A Nanobody Against Bacterial uS15: Lecture Notes on One Interface

At the centre of this binding site is a single glutamate, an acidic residue in a short loop of the target that the starting binder touches with five different residues. The target is the bacterial small ribosomal subunit protein uS15, which binds ribosomal RNA in the small subunit. The binder is a nanobody, a single antibody domain that makes contact mainly through three loops, CDR1 to CDR3. Everything below, structures and outcomes alike, was computed; nothing was measured in a laboratory.

Target, uS15: MALDTAKKQEIIAKYSRGENDTGSTEVQVALITERIKYLTDHLKTNKKDHSSRLGLLKLVGQRRRLMRYLRKVDLGRWNIIKSDMGIRN
Starting nanobody: DVQLVESGGGLVQPGGSLRLSCAASESISSSNRFAWYRQGPGEQRELVAVIFTERNPYYADSVKGRFTISRDNAKNMVYLLMSNLRPEDTAVYYCNRSYDSPWGQGTQVTVSS

This is the structural model for those sequences.
């Protein structure tokens, strides 16, 4: 289970706030969101893959925590990312 | 806030070239990222290219090999050299430091046969 290198590079370029900002909150949220999409699609055709289902739940929790942090530190950035990622409260 | 003003757009035939300029109101030497975006009629704004100080530039697949982003810190300028222009490159072009910075007026590029 790995993100396509081209997609990862696009996300980093789009959401980084600095040259070496591969770990910013926005980048992390975007990368996690792509992984959630991948696992969600995978589980549509592999419904009994319980290991992947547990991984998906962990990613959803991680993203929720990052979004909560981003909202506290910068509401404007939070709003943009929430909209771009299609994240519902 | 650093103000960024786009210029250099115009009407050009397919296959032509243009160089867009992005003039900064303050020194850009401390900024390590600049980007060009574009927005065509009825489309969402899309990332075109990003320049870094220590990494290779990023280019969208649709413009690779045709566009070159560059910067001149002494002149406080960022540039986008566009070559072999196509009708689908028609858009308002914007420069910005990040996705969450205020947008300027942009500069219109129209590629028409």
């Amino acid at each position: 289970m790995a993100l396509d290198t081209a997609k990862k590079q696009e996300i980093i370029a789009k959401y980084s706030r600095g040259e070496n900002d591969t770990g910013s909150t926005e980048v992390q949220v975007a990368l996690i969101t792509e992984r959630i999409k991948y696992l969600t699609d995978h589980l549509k055709t592999n419904k009994k893959d319980h290991s992947s289902r547990l991984g998906l739940l962990k990613l959803v929790g991680q993203r929720r925590r990052l979004m909560r942090y981003l909202r506290k530190v910068d509401l404007g950035r939070w709003n943009i990312i929430k909209s771009d990622m299609g994240i519902r409260n | 806030d650093v103000q960024l003003v786009e210029s250099g757009g115009g009407l050009v035939q397919p296959g032509g070239s243009l160089r867009l300029s992005c003039a900064a109101s303050e020194s850009i030497s401390s900024s390590n990222r600049f980007a060009w975006y574009r927005q065509g009629p009825g489309e969402q704004r899309e990332l075109v290219a990003v320049i870094f100080t220590e990494r290779n530039p990023y280019y969208a697949d649709s413009v690779k090999g045709r566009f070159t982003i560059s910067r001149d810190n002494a002149k406080n300028m960022v540039y986008l050299l566009m070559s072999n222009l196509r009708p689908e490159d028609t858009a308002v072009y914007y420069c910005n430091r990040s996705y969450d910075s205020p947008w300027g007026q942009g500069t219109q590029v129209t590629v028409s046969s």

Residues are counted sequentially along each chain, not by an antibody numbering scheme. The glutamate is the target's E19, in the loop S16 to N20. In the starting model, the binder's N32 (CDR1) and F52, T53, E54 and R55 (CDR2) met it. R33 (CDR1) held the target's A13 and S16, Y58 (CDR2) lay against the helix before the loop, and Y99 and D100 (CDR3) reached R17 and the helices carrying E26, R77, I80 and I81.

In each round, one or more mutations were made to the current lead, the best design so far, and the result was compared with it. Try to guess each outcome before reading on.

1. The first round made a single mutation in CDR3, D100S. The variant was more likely to bind than the starting design, by the model, and became the current lead. D100 had formed a salt bridge with the target's R17 and packed on R77. S100 instead hydrogen-bonded to both R17 and E26, and packed on E26, R77 and I81. A likely reason is charge: aspartate suits R17 but not the acidic E26, while neutral serine can accommodate both. Elsewhere, R33 gained packing on S16 and G18, and Y99 lost a hydrogen bond to E26.

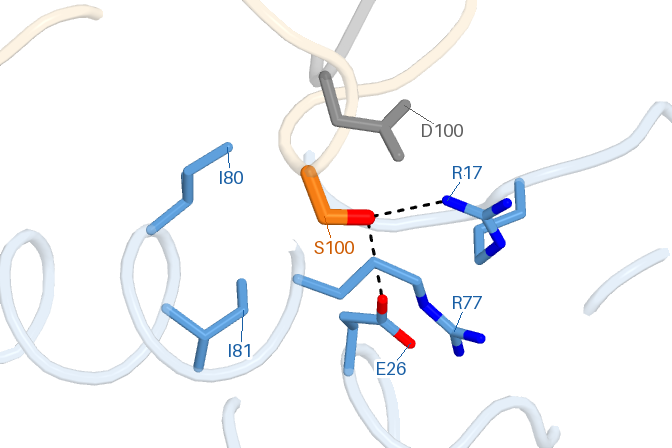
D100S, with the old side chain in gray, the new one in orange and the target's R17, E26, R77, I80 and I81 in blue. Dashes in these pictures mark polar contacts in a single prediction; some don't hold up in repeat predictions, and the text doesn't count them.

2. Three CDR2 mutations came together: T53I, R55Y and Y58N. By the model, the triple variant was far less likely to bind, and the lead stayed as it was. T53 and R55 had both hydrogen-bonded to the target's E19, and Y58 had packed on A13. The model could not place the variant with confidence, so no new contacts can be read. One plausible contributor is the loss of R55's positive charge beside an acidic residue, but the round cannot divide the blame among the three.

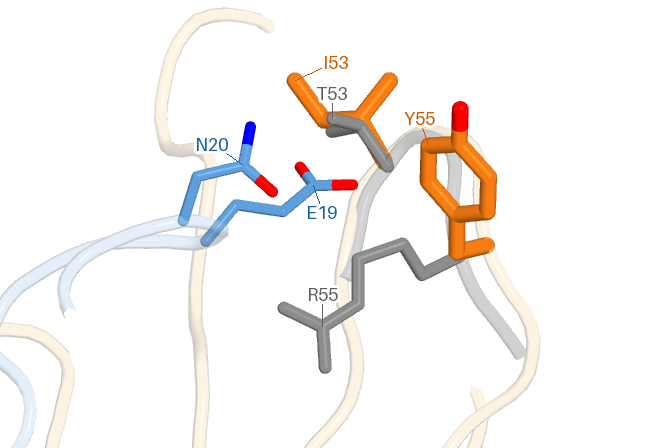
R55Y and T53I laid onto the earlier design's pose, with the target's E19 and N20.

3. S101M replaced a small polar residue in CDR3 with a longer, greasy one. The variant was neither more nor less likely to bind, by the model, and the lead was kept. S101 had only grazed the target's R17 and I80, and M101 made just a slight contact with I80. Presumably a position with so little contact has little to lose or gain.

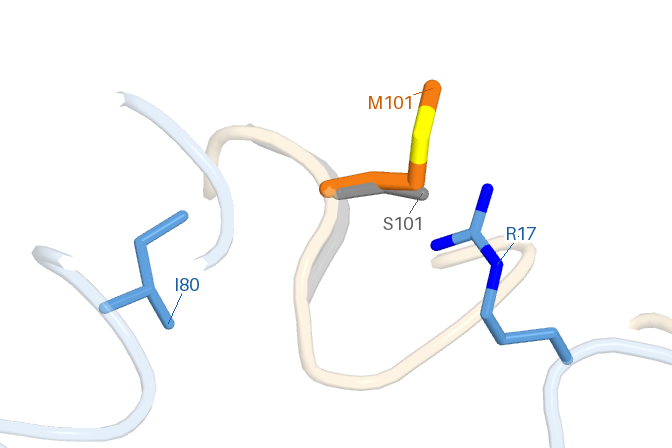
S101M, with the target's R17 and I80.

4. The next mutation, N32D, put a negative charge in CDR1. The model judged this variant more likely to bind, and it became the current lead. N32 had packed on the target's E19. D32 packed on both G18 and E19, and its side chain hydrogen-bonded to the backbone of E19. It also brought a like charge close to E19, and T53 lost its side-chain hydrogen bond there. The inference is that the new hydrogen bond was worth more than the repulsion cost.

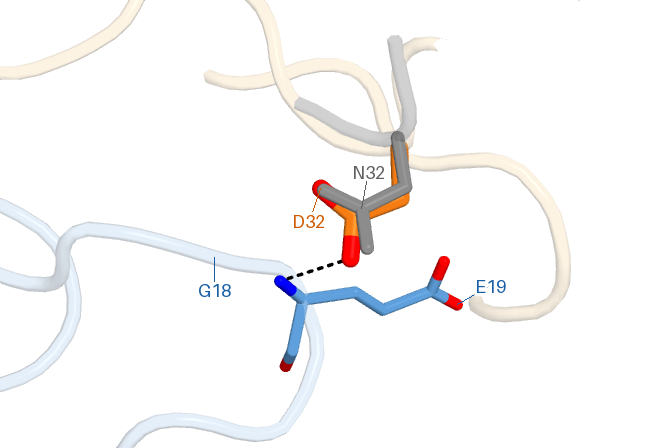
N32D, with the target's G18 and E19.

5. R55K and Y58W in CDR2 were combined with S100G in CDR3. Together they made a variant far less likely to bind, by the model, so the lead did not change. R55 had held E19 through its backbone and side chain, Y58 had packed on A13, and S100 had hydrogen-bonded to R17 and E26. No reliable placement came back for the variant. Glycine has no side chain with which to replace the serine's hydrogen bonds, which may have contributed, though three changes at once leave the cause open.

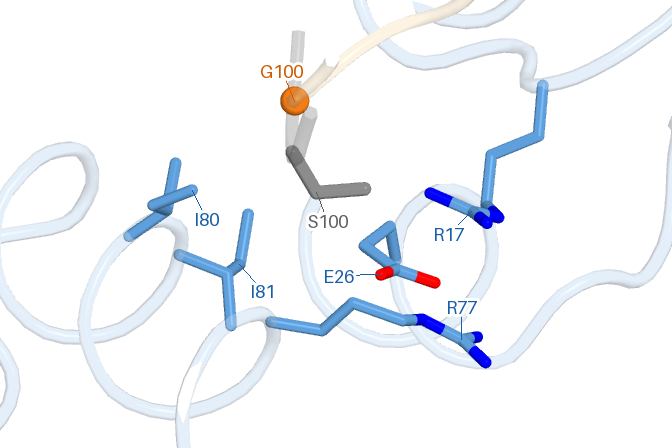
S100G, with the target's R17, E26, R77, I80 and I81.

6. This round joined R33S in CDR1, Y58S in CDR2 and S100L in CDR3. The outcome was a variant far less likely to bind, by the model, and the lead stood. R33 had been hydrogen-bonding to the backbone of A13 and to S16 while packing on S16 and G18, a broad hold on the start of the target's loop. The variant's pose was too uncertain to show what replaced it. Serine is much shorter than arginine and probably could not span the same contacts, but the other two mutations may matter as much.

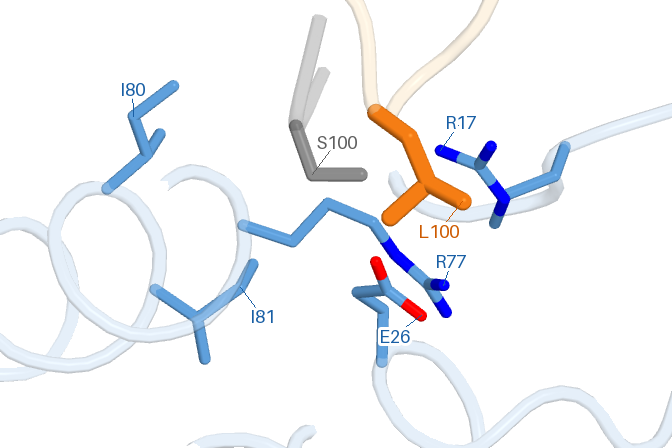
S100L laid onto the earlier design's pose, with the target's R17, E26, R77, I80 and I81.

7. T53I and R55I in CDR2 were made alongside Y99L in CDR3. By the model, this variant too was far less likely to bind than the lead, which was retained. T53 and R55 had both contacted E19, while Y99 had packed on the target's K14, Y15, I80 and D84 and hydrogen-bonded to D84. The model gave no trustworthy position for the new side chains. All three replacements are purely hydrophobic and cannot make side-chain hydrogen bonds, a possible shared weakness, but this round alone cannot say which one mattered.

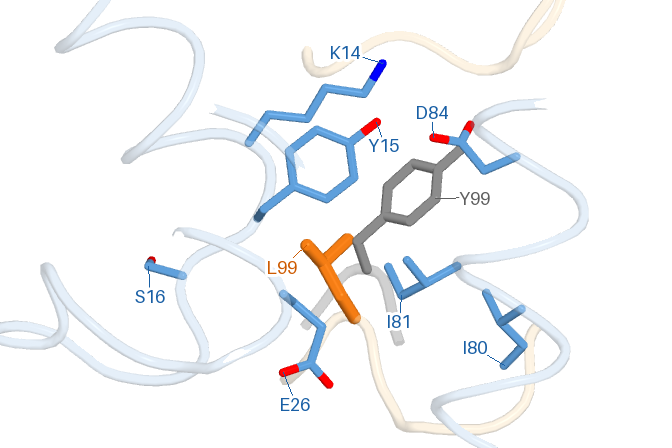
Y99L laid onto the earlier design's pose, with the target's K14, Y15, S16, E26, I80, I81 and D84.

8. Y99L was then made by itself. The variant was far less likely to bind, by the model, and the lead was unchanged. Here the effect belongs to one position: this mutation was enough to undo the predicted binding without any change in CDR2. Leucine is hydrophobic, as the I80 surface might seem to invite, but it has neither the aromatic ring nor the hydroxyl that tyrosine offered to Y15 and D84. Losing one or both is the likely reason, although the variant's own contacts could not be resolved.

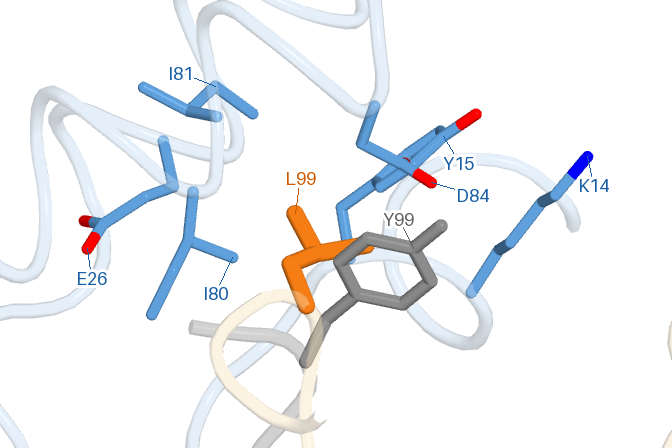
Y99L, with the target's K14, Y15, E26, I80, I81 and D84.

9. Y58F removed only a hydroxyl group from a CDR2 tyrosine. By the model, the variant was about as likely to bind as the lead, which was kept. Y58 had packed on the target's A13; F58 packed on A13 and E10, and the binder's Y37 gained packing on K14. The hydroxyl had made no recorded hydrogen bond to the target, so it was probably dispensable, with the ring doing the work.

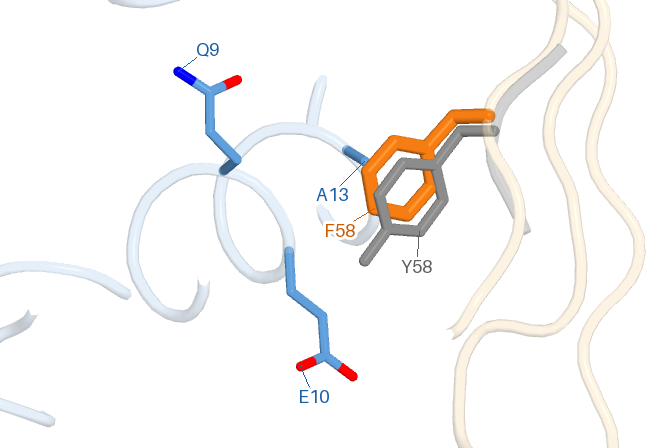
Y58F, with the target's Q9, E10 and A13.

10. F52G and E54P in CDR2 were paired with S100I in CDR3. The resulting variant was far less likely to bind, by the model, and the lead remained in place. F52 had packed on E19, E54 had hydrogen-bonded to E19 through its backbone, and S100 had joined R17 and E26. None of these contacts could be followed into the variant, whose placement was uncertain. Proline has no backbone hydrogen to donate, so E54P may have put that hydrogen bond at risk, but the round does not separate its three mutations.

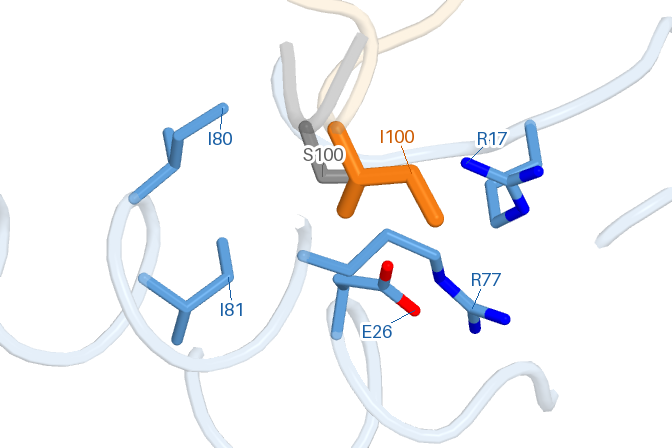
S100I laid onto the earlier design's pose, with the target's R17, E26, R77, I80 and I81.

11. T53Y put a large aromatic side chain at the tip of CDR2. On its own it left the variant far less likely to bind, by the model, and the lead held. T53's remaining contact was a backbone hydrogen bond to E19, which does not directly depend on the side chain. Tyrosine's bulk may have disturbed the close approach of loop and glutamate, though without a confident pose that remains a guess.

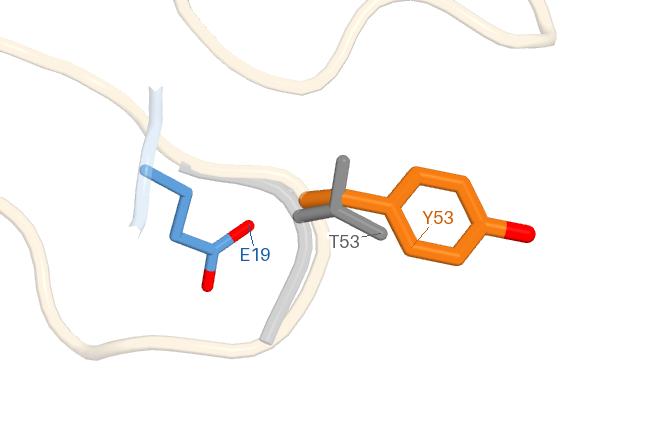
T53Y laid onto the earlier design's pose, with the target's E19.

12. F52A trimmed a CDR2 phenylalanine down to a methyl group. The model made this variant far less likely to bind, and the lead stayed. F52 had one recorded job, packing on the target's E19. Alanine is probably too small to fill that space, and the model no longer settled on a dependable arrangement.

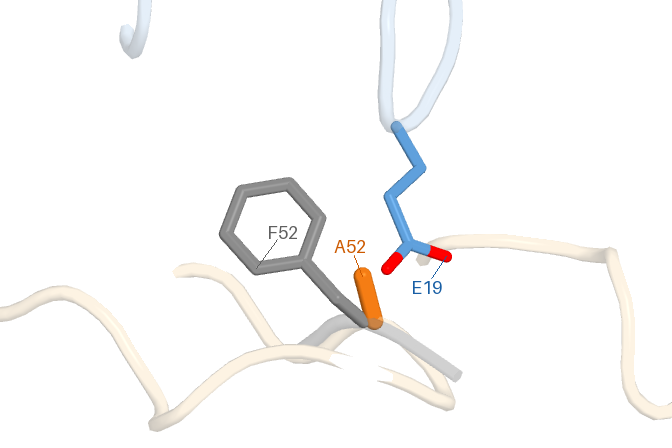
F52A laid onto the earlier design's pose, with the target's E19.

13. V50F enlarged a residue at the start of CDR2. The variant was far less likely to bind, by the model, so the lead carried on. V50 had made only a slight contact with the target's A13, so lost contact hardly explains the size of the drop. More likely the larger ring did not fit where valine had been, but no reliable pose was available to confirm it.

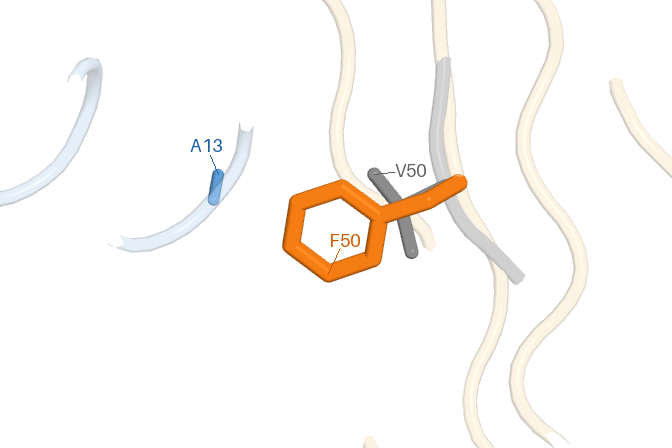
V50F laid onto the earlier design's pose, with the target's A13.

14. S100Q kept a neutral, polar side chain in CDR3 but made it longer. By the model, the change left the variant far less likely to bind, and the lead was not replaced. S100 had hydrogen-bonded to R17 and E26 while packing on E26, R77 and I81. Glutamine can also form hydrogen bonds, so polarity alone was evidently not enough; its extra size is the probable problem. The variant's contacts could not be assigned.

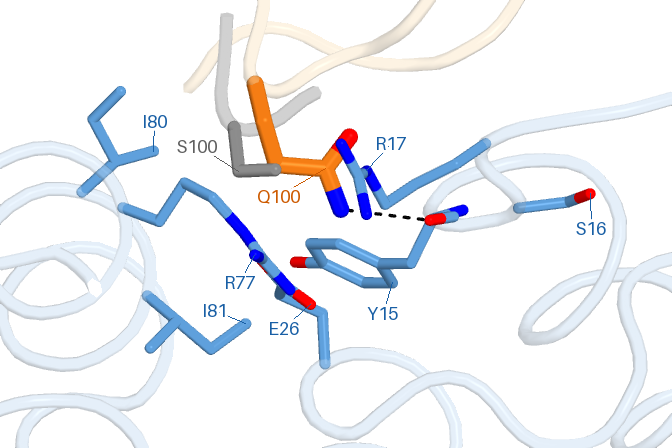
S100Q, with the target's Y15, S16, R17, E26, R77, I80 and I81.

15. Y99K exchanged the CDR3 tyrosine for a flexible, positively charged lysine. The variant was far less likely to bind, by the model, and the lead was kept. Lysine might have been expected to pair with the target's acidic D84, yet no confident placement emerged. Like leucine, it lacks the aromatic ring that had packed on K14, Y15, I80 and D84, and that shared loss is the simplest inference.

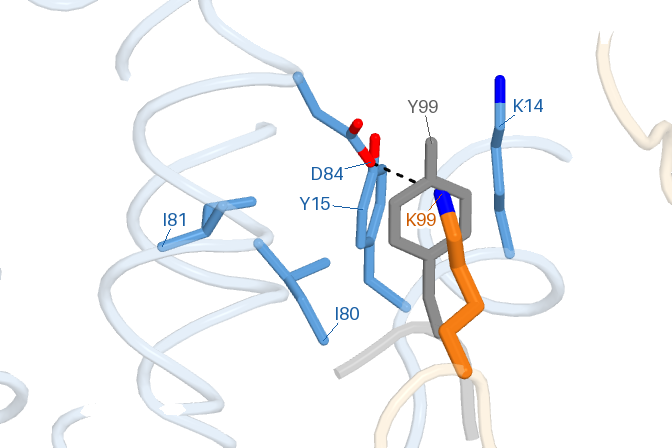
Y99K, with the target's K14, Y15, I80, I81 and D84.

16. Three lysines arrived together: S31K in CDR1, with R55K and N56K in CDR2. This variant was more likely to bind, by the model, and became the current lead. K55 kept all of R55's recorded contacts: a backbone hydrogen bond to E19, a side-chain hydrogen bond to E19's backbone, and packing. Positions 31 and 56 had no steady contact with the target before or after. The contacts therefore do not explain the gain, and it cannot be assigned to any one lysine. The round does show that R55K can be tolerated, so it is unlikely to have sunk round 5 by itself.

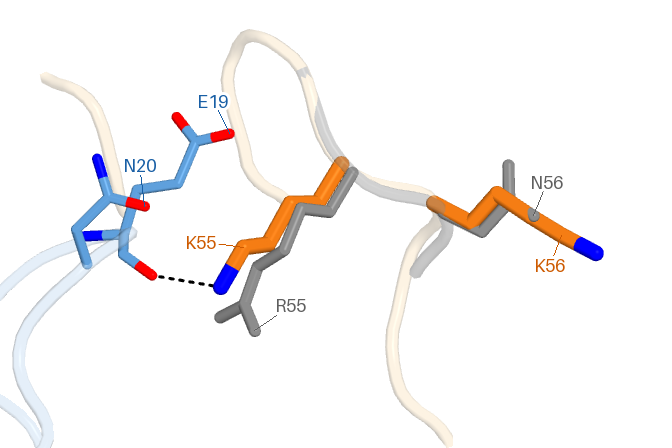
R55K and N56K, with the target's E19 and N20.

17. V50D in CDR2 was combined with S100Y and P102V in CDR3. The variant was far less likely to bind, by the model, and the lead stayed put. V50 and P102 had made only slight contacts, with A13 and I80 respectively, whereas S100 had bridged R17 and E26. Tyrosine is much larger than serine, and its size may have been a burden there, but the trio was never separated and the pose was unreliable.

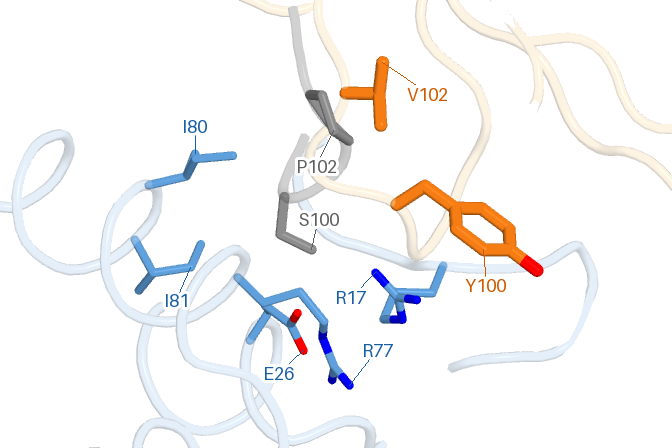
S100Y and P102V laid onto the earlier design's pose, with the target's R17, E26, R77, I80 and I81.

18. S100R tried a long, positively charged side chain in CDR3. By the model, this single mutation made binding far less likely, and the lead was unchanged. Arginine could in principle pair with E26, but the target's R17 and R77 carry the same positive charge and had both been in contact with S100. Repulsion is a reasonable inference, though no dependable pose was found.

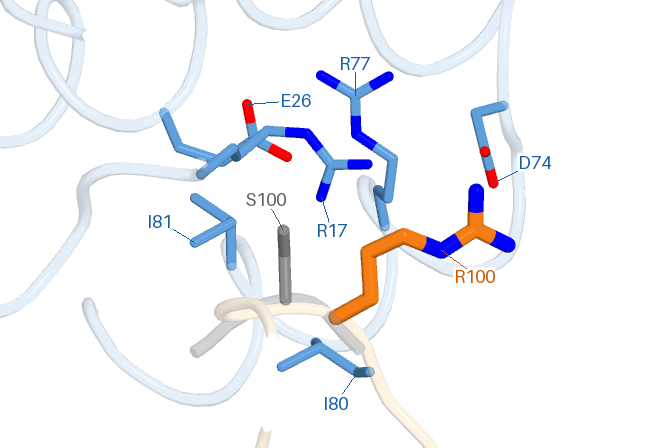
S100R laid onto the earlier design's pose, with the target's R17, E26, D74, R77, I80 and I81.

19. F52A and E54G in CDR2 were joined by S98L in CDR3. The variant was far less likely to bind, by the model, and the lead was retained. F52 and E54 had packed on E19, and S98 had hydrogen-bonded to R17 and packed on it. F52A had already proved costly alone, in round 12, and may be enough to account for this result. What E54G and S98L added cannot be told.

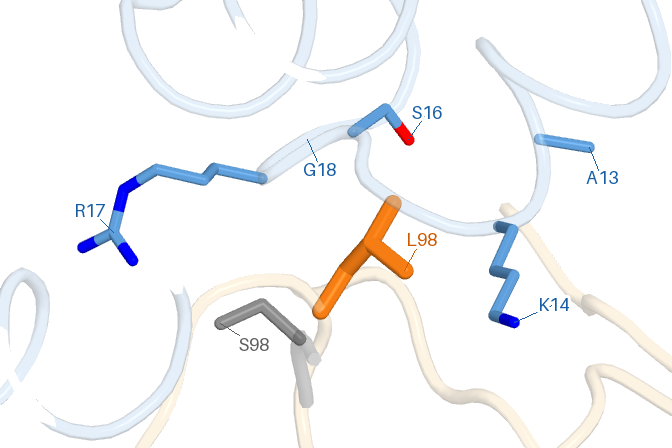
S98L laid onto the earlier design's pose, with the target's A13, K14, S16, R17 and G18.

The best design overall was therefore the lead from round 16, which carries S31K, N32D, R55K, N56K and D100S. By the model, it was far more likely to bind than the starting design, although its predicted interface is only moderately confident.

Final nanobody: DVQLVESGGGLVQPGGSLRLSCAASESISSKDRFAWYRQGPGEQRELVAVIFTEKKPYYADSVKGRFTISRDNAKNMVYLLMSNLRPEDTAVYYCNRSYSSPWGQGTQVTVSS

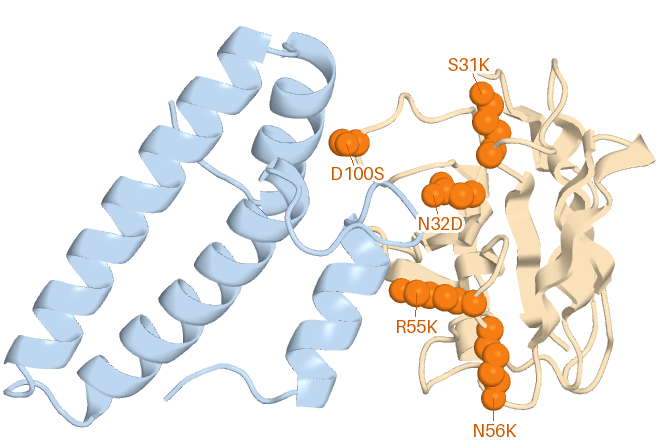
The whole final complex, with the target in pale blue, the binder in pale orange and the side chains that differ from the start as orange spheres.

What does this target want from a binder? The predictions favor a CDR2 that closes around E19. Position 52 wants a large aromatic side chain, since alanine alone failed there. Position 53 favors small threonine over bulky tyrosine. Position 55 accepts arginine or lysine; tyrosine and isoleucine appeared only in failed combinations, so the case for a positive charge is suggestive, not proven. Position 50 should not be enlarged to phenylalanine. At position 58 the ring seems to matter more than the hydroxyl, as phenylalanine served equally well.

In CDR1, the predictions favor aspartate at position 32, where a hydrogen bond to E19's backbone appears to repay the nearby like charge. R33 has rich contacts and is worth keeping, although its only replacement was tested in company.

In CDR3, tyrosine at position 99 is favored, because neither a greasy leucine nor a charged lysine could stand in for it. Position 100 wants something small, neutral and polar between R17 and E26: serine improved on aspartate, while glutamine and arginine each failed alone. Position 101, at the edge, is permissive.

The broader lesson is to match size as well as chemistry, and to avoid bulk in tight places. Read combined mutations cautiously, too: the added lysines at 31 and 56 came with a predicted gain that their contacts do not explain.